Scientist: Which surface of the target does the binder cover?

Colleague: A patch made of helices, a short strand and neighbouring loops, where exposed methionines and leucines lie among charged side chains. The target is a haloacid dehalogenase-like hydrolase from Luteococcus, and the minibinder meets it mainly with its first and third helices. Every structure and binding effect we discuss is computed, not measured.

Scientist: The target sequence is MTTPAPRAIIWDWNGTLLDDVDLCVASLATAMTEHGLEPLDREAYRARFGWPIRDFYSSVGFVTDEAFTAGANHYLEFFWAGVAAVPLQPHAREVLQEVAELGLRQVLISATRQDQLSRQLAPHDLGGHFEAMLGVMEALDPNKEHVVTRWLSRTGLAPGEVVMVGDTNHDEEIAARLGTAFVRFAHGAQAPTPGTDSPLLDDLRDLVPLLRDRLDQA

The starting binder, our first reference, is MSEEEELRELARDSLDVFFDLQPEMKGKSAEEVVEKFVKDMPDDIKNIKAQFDGVDEEQIVKVMAEILQ

Predicted structure:
């Protein structure tokens, strides 16, 4: 017996529920162009994106602390101008409703700063689907792994009762370190790594039968 | 940093988001701002409560009023 029945889903935001990859690519391209760097197209972006973010910026040419800060500020300026118009991933609302109908708890946890996350979520009115929508805060939870760890502690959920859904290797690594299940969304910020063992979703709707099967096998 | 200081920091961030969304509330009294916040920002209230054991809306409101004064 290696996998308890799921009781909760931890949802990522950017690149998973929010269909923001094209805006991310455009925002980075703008920053790179302003800094005399050759911008990445979508395919190149997804092949190179990863955590830590500072290392990603360095890999594309923002090598010094000053260049990183300036590049990140340019990126965010463009991103903020466009993000309110970015739609949810196809079927995201339908899937959130169907997961709730399975009797599962849902929380949104993001590596985005809490204030930025709150601003991005405001146009979508998703709060009714989640127990909480949590980002990072330097003083409280400085990274996503801390947010997840603290949430597990406060809810009393065992990691094996939780399925994390995300679009990056970073999410998968957090799940592995904490002992949660992980399901990968294929079309977010980071292209899936060949050979990973995590289930891969091309369509968010495929999460529902996956969860139902796990509930039935418990 | 103490749990009280962490609560105050999160409350301050939440108020900053609120004023970005409703700039017409800048310059209003603490009582007016907090009353409007509670009405219009229930998700932020829920998120703060989720971060801290035993913190209720009354405590959140008190901390916000203190920040605004």
């Amino acid at each position: 017996m290696t996998t308890p029945a799921p009781r909760a889903i931890i949802w990522d935001w950017n690149g998973t529920l929010l269909d923001d990859v094209d805006l991310c690519v455009a925002s980075l391209a703008t920053a790179m162009t302003e800094h005399g760097l050759e911008p990445l197209d979508r395919e190149a972006y997804r092949a190179r994106f990863g955590w830590p973010i500072r290392d990603f910026y360095s890999s594309v040419g923002f090598v010094t602390d000053e260049a990183f800060t300036a590049g990140a500020n340019h990126y965010l300026e463009f991103f903020w101008a466009g993000v309110a118009a970015v739609p949810l991933q196809p079927h995201a609302r339908e899937v959130l409703q169907e997961v709730a109908e399975l009797g599962l708890r849902q929380v949104l946890i993001s590596a985005t700063r809490q204030d930025q996350l709150s601003r991005q979520l405001a146009p979508h009115d998703l709060g009714g689907h989640f127990e909480a929508m949590l980002g990072v805060m330097e003083a409280l939870d400085p990274n996503k792994e801390h947010v997840v760890t603290r949430w597990l502690s406060r809810t009393g959920l065992a990691p094996g009762e939780v399925v994390m859904v995300g679009d990056t290797n970073h999410d998968e690594e957090i799940a592995a370190r904490l002992g949660t299940a992980f399901v990968r969304f294929a079309h977010g910020a980071q292209a899936p790594t060949p050979g990973t063992d995590s289930p891969l979703l091309d369509d968010l709707r495929d999460l529902v039968p996956l969860l139902r099967d796990r509930l039935d096998q418990a | 940093m103490s749990e009280e200081e962490e609560l105050r920091e999160l409350a301050r961030d939440s108020l900053d988001v609120f004023f970005d969304l409703q700039p017409e509330m800048k310059g209003k009294s603490a009582e007016e701002v907090v009353e409007k916040f509670v009405k219009d920002m229930p998700d932020d209230i829920k998120n703060i409560k989720a971060q801290f054991d035993g913190v209720d809306e009354e405590q959140i409101v008190k901390v916000m009023a203190e920040i605004l004064q």

What does tyrosine in place of the binder's Gln51 do?

Colleague: Predicted affinity rises. Gln51, in the third helix, rests on the target's Leu134, with backbone hydrogen bonds to Arg150 and Arg154. Tyrosine keeps the Leu134 contact, reaches Leu140 and Asp141, and hydrogen-bonds to the backbone of Gly135. A broad ring with a polar tip probably suits this mix of greasy side chains and exposed backbone. This variant becomes the reference.

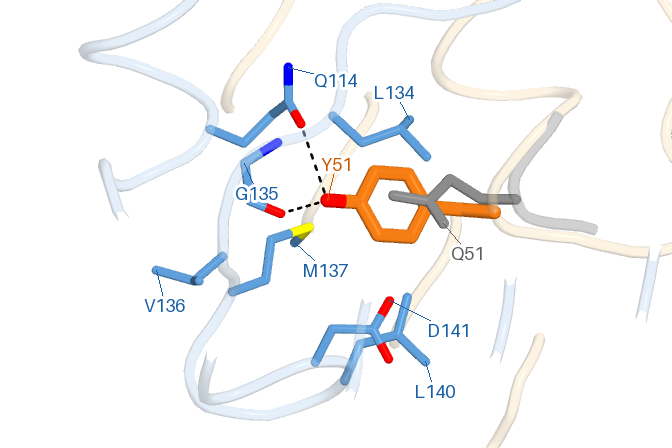
Tyrosine in place of Gln51, with the old side chain gray, the new one orange and target residues blue, including Leu134, Gly135, Leu140 and Asp141. These views use one predicted model apiece and draw its polar contacts as dashes; the text goes by what most predictions agree on, which may be fewer bonds.

Scientist: And lysine for Glu9 with glycine for Asp16, both in the first helix?

Colleague: That variant is expected to be a stronger binder, and both swaps carry forward. The contacts don't explain why. Glu9 only grazes the target's Ala139, while lysine sits near the like-charged Arg113. Position 16 hardly meets the target's Arg119 either way.

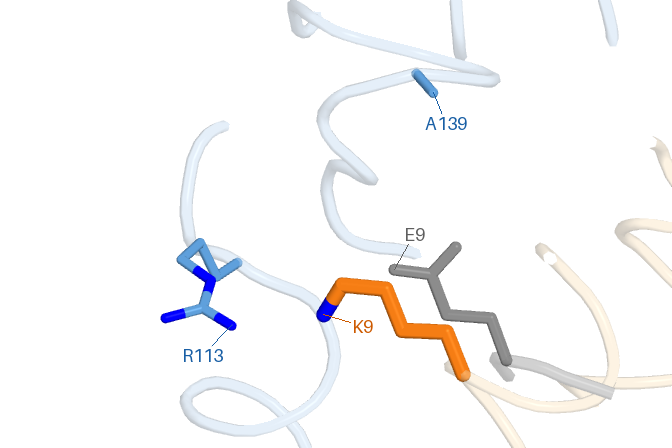
Lysine in place of Glu9, with the target's Arg113 and Ala139.

Scientist: What about lysine for Val17 and leucine for Asn47?

Colleague: Predicted affinity falls sharply, and the binder can no longer be placed reliably. In the reference, Val17 nestles against the target's Asp115, Ser118 and Arg119, while Asn47 lies on Met133 and hydrogen-bonds to its backbone. Lysine may be too long for that spot, and leucine's side chain cannot make the bond, but either could be responsible.

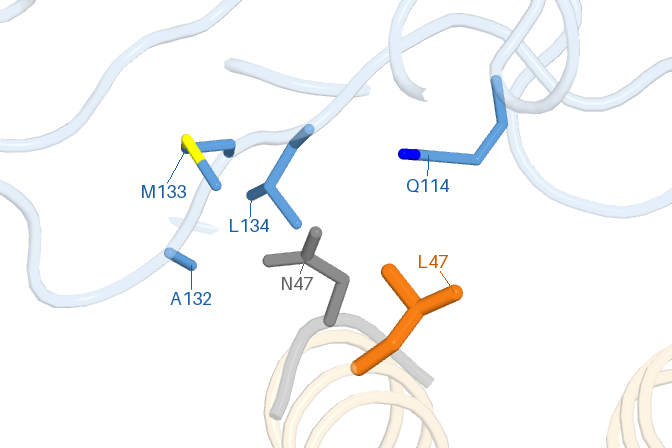
Leucine in place of Asn47, with the target's Gln114, Ala132, Met133 and Leu134.

Scientist: Suppose alanine replaces Ser14 and glutamate replaces Asp44.

Colleague: The pair is predicted to be advantageous. Asp44, in the third helix, just brushes the target's Ser118, whereas glutamate, one carbon longer, hydrogen-bonds to it. Position 14 has no lasting target contact before or after, though alanine generally favors a helix. Either could contribute, and both join the reference.

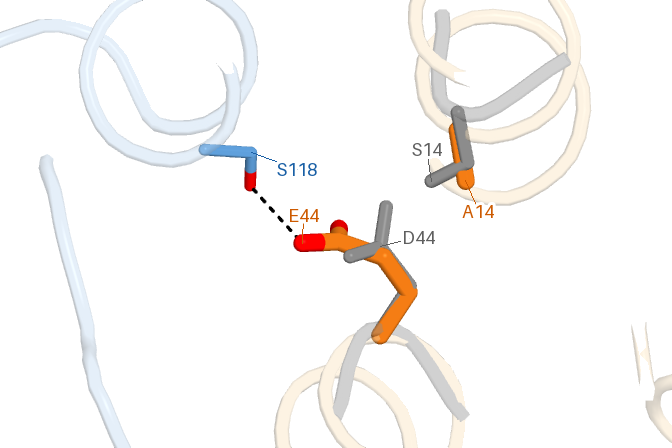
Glutamate in place of Asp44 and alanine in place of Ser14, with the target's Ser118.

Scientist: In the loop after the third helix, how do methionine for Phe52 and glycine for Asp53 fare?

Colleague: The variant is predicted to bind more weakly. Phe52 leans on the target's Leu140 and makes a backbone hydrogen bond to Arg154, with which Asp53 forms a salt bridge. Both replacements merely skim Arg154. New contacts elsewhere, from the binder's Asp13 to Met137 and Asn47 to Leu134, apparently don't compensate.

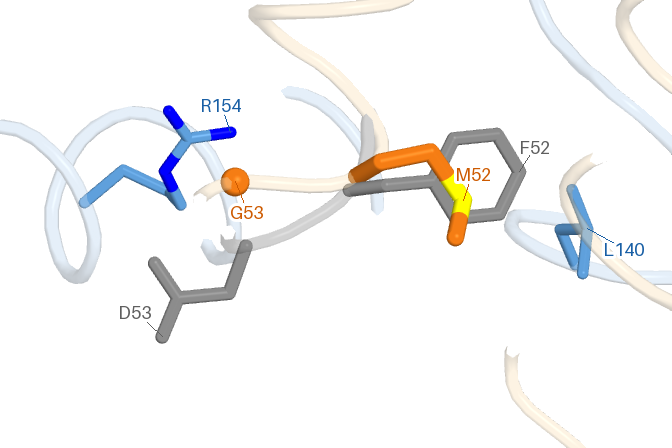
Methionine in place of Phe52 and glycine in place of Asp53, with the target's Leu140 and Arg154.

Scientist: And methionine for Phe52 with threonine for Ser2?

Colleague: Predicted affinity drops. Neither residue at position 2 settles against the target. Methionine again gives up the Phe52 contacts, and the neighbouring Tyr51 also loses touch with the target's Leu140.

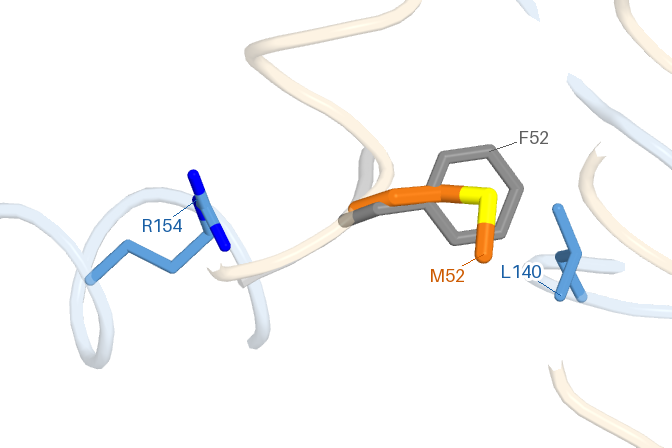
Methionine in place of Phe52, with the target's Leu140 and Arg154.

Scientist: What does methionine in place of Phe52 do alone?

Colleague: It is predicted to be damaging, so this swap could account for both preceding setbacks. The Leu140 contact and the Arg154 hydrogen bond go, and relief of a like-charge approach between the binder's Asp13 and the target's Asp115 isn't enough to offset that. A rigid ring probably holds this loop against the target better than a flexible chain does. Phe52 stays.

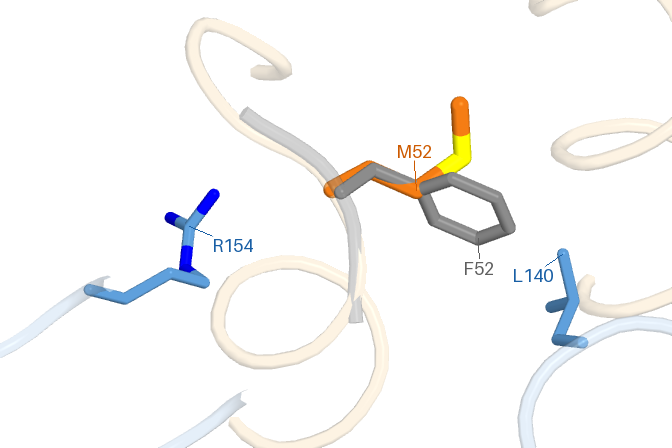
The single swap of methionine for Phe52, with the target's Leu140 and Arg154.

Scientist: How about serine for Asp20, with aspartate back in place of Glu44?

Colleague: That is expected to be a much weaker binder. Asp20, in the first helix, forms a salt bridge with the target's Arg119, which the small, neutral serine scarcely reaches. Shortening Glu44 removes the hydrogen bond to Ser118. Both helices lose a polar link to the same target helix, and the cost can't be divided between them.

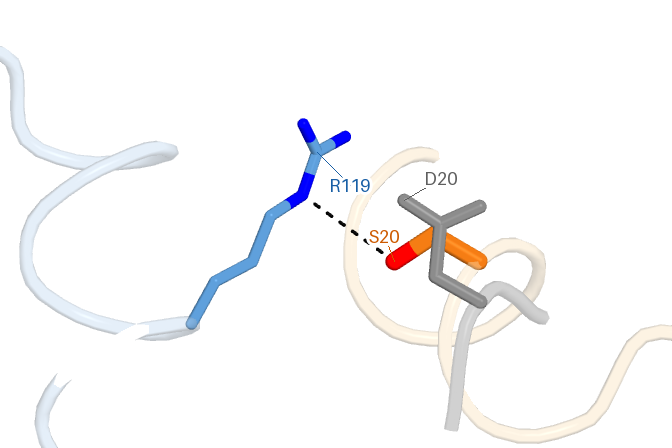
Serine in place of Asp20, with the target's Arg119.

Scientist: And lysine for Glu6 with serine for Asp53?

Colleague: These are predicted to be tolerated, with essentially no change, so the reference stands. Lysine lies against the target's Leu140 as glutamate does, presumably through its carbon chain. Serine loses the salt bridge to Arg154, while the binder's Lys9 picks up Met137. The bridge may be dispensable, or its loss may be masked.

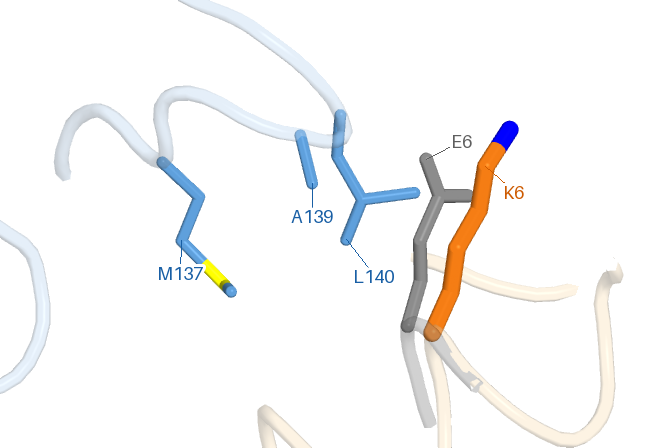
Lysine in place of Glu6, with the target's Met137, Ala139 and Leu140.

Scientist: What happens with arginine in place of Lys36?

Colleague: Predicted affinity holds level. This second-helix position keeps its charge and has no persistent target contact with either residue. The reference keeps lysine.

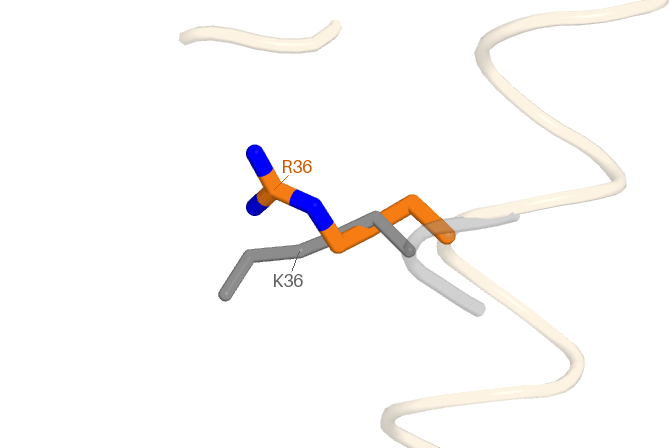
Arginine in place of Lys36, with no target residue near enough to draw.

Scientist: Take glutamate for Gly16 and serine for Asn47.

Colleague: Together they are predicted to be damaging. Position 16 still only grazes the target's Arg119. Serine preserves the hydrogen bond to the Met133 backbone but no longer lies snugly on that residue, although the binder's Asp43 gains contact with Gly127. Lost packing may be the cost, or an acid at 16 may be unwelcome, since the earlier gain involved removing one.

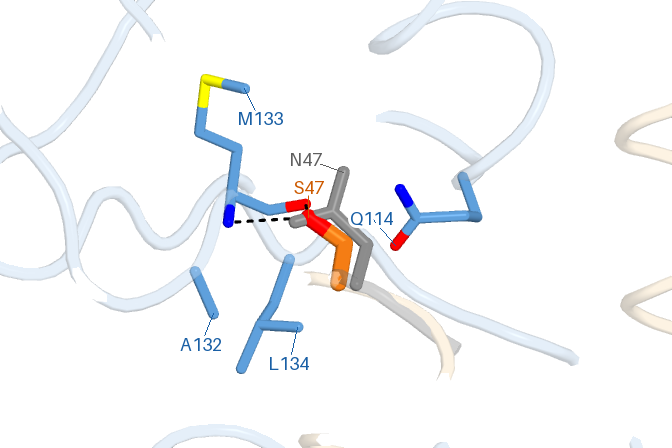
Serine in place of Asn47, with the target's Gln114, Ala132, Met133 and Leu134.

Scientist: What about leucine for Val17 and arginine for Ala50?

Colleague: The variant is predicted to bind far more weakly, and its placement is too uncertain to read new contacts. Val17 fits against the target helix bearing Ser118, and Ala50 sits on the target's Leu134. Both swaps add bulk where the surfaces already meet, so crowding is plausible. That would also fit lysine at 17, though neither position is changed alone.

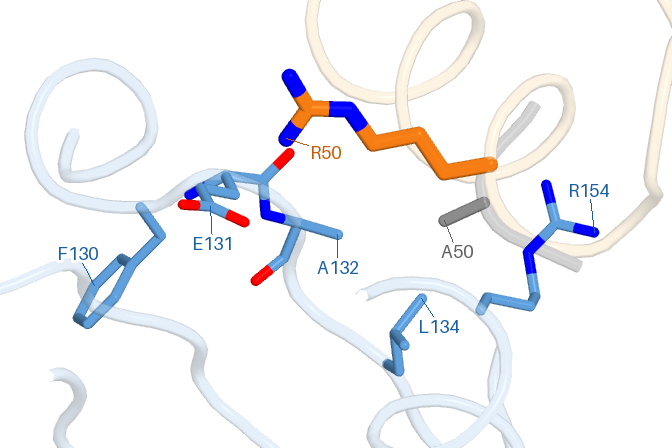
Arginine in place of Ala50, laid onto the earlier design's pose, with the target's Phe130, Glu131, Leu134 and Arg154.

Scientist: And proline for Lys49 with tyrosine for Asp53?

Colleague: Predicted affinity falls steeply, with no trustworthy bound arrangement. In the reference, both positions hold the target's Arg154, Lys49 through its backbone and Asp53 through its charge. Proline tends to disrupt helices, and the variant with serine at 53 suggests that losing the salt bridge needn't cost this much. I suspect proline, but tyrosine's bulk could also matter.

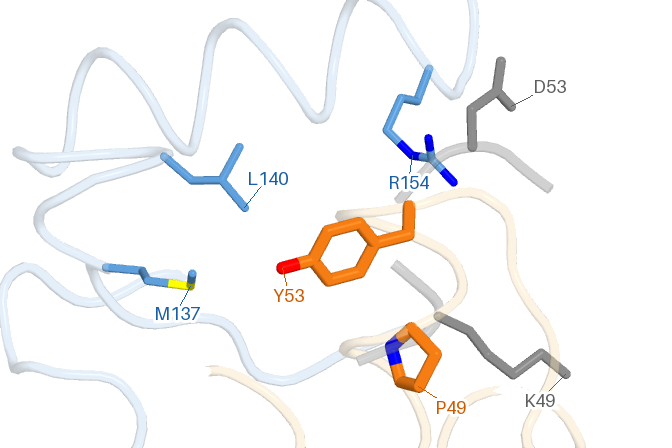
Proline in place of Lys49 and tyrosine in place of Asp53, laid onto the earlier design's pose, with the target's Met137, Leu140 and Arg154.

Scientist: How does phenylalanine in place of Leu10 do?

Colleague: It is predicted to be tolerated, without a gain. Both side chains reach from the first helix to the target's Gln114 and Met137, so the ring seems to fit but finds no new partner. Leucine stays.

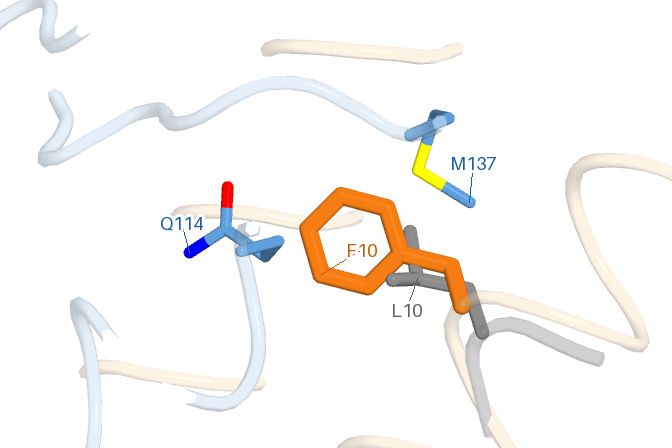
Phenylalanine in place of Leu10, with the target's Gln114 and Met137.

Scientist: And phenylalanine for Tyr51 with alanine for Phe52?

Colleague: That is expected to be a weaker binder. In the current reference, Tyr51 hydrogen-bonds to the target's Gln114 as well as the Gly135 backbone. Phenylalanine, lacking the hydroxyl, makes neither bond and trades Leu140 for Met137. Alanine at 52 loses Leu140 and the bond to Arg154. Since replacing Phe52 alone already lowers predicted affinity, the hydroxyl's own worth remains uncertain.

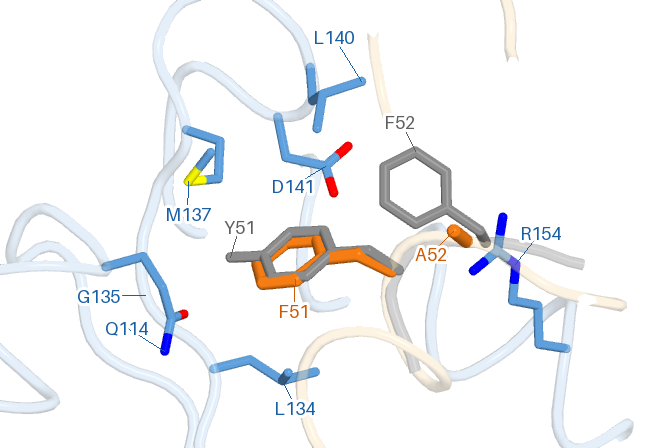
Phenylalanine in place of Tyr51 and alanine in place of Phe52, with the target's Gln114, Leu134, Gly135, Leu140 and Arg154.

Scientist: Which design comes out best overall?

Colleague: The one carrying Lys9, Ala14, Gly16, Glu44 and Tyr51. It is predicted to bind far more tightly than the start, with a confidently modelled interface. Its sequence is MSEEEELRKLARDALGVFFDLQPEMKGKSAEEVVEKFVKDMPDEIKNIKAYFDGVDEEQIVKVMAEILQ

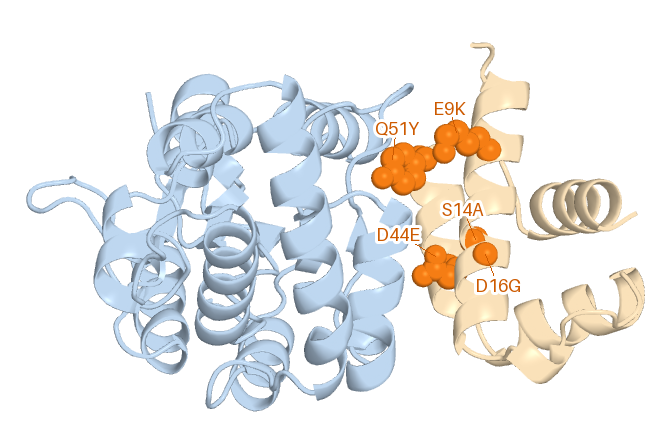
The whole final complex, with the target pale blue, the binder pale orange and side chains that differ from the start as orange spheres.

Scientist: So what does this target want from a binder?

Colleague: The predictions most clearly favor two aromatic residues: tyrosine at 51, spanning the target's Leu134 and Leu140 and bonding to Gly135, and phenylalanine at 52, against Leu140. On the evidence of paired swaps, they also favor Asp20 facing Arg119, Glu44 reaching Ser118, Asn47 along Met133, and compact side chains at 17 and 50. Position 10 accepts leucine or phenylalanine, and 6, 36 and 53 appear to allow some variation. They argue against removing the ring at 52 and, less certainly, against adding bulk at 17 or 50, shortening the acids at 20 and 44, or putting proline in the third helix.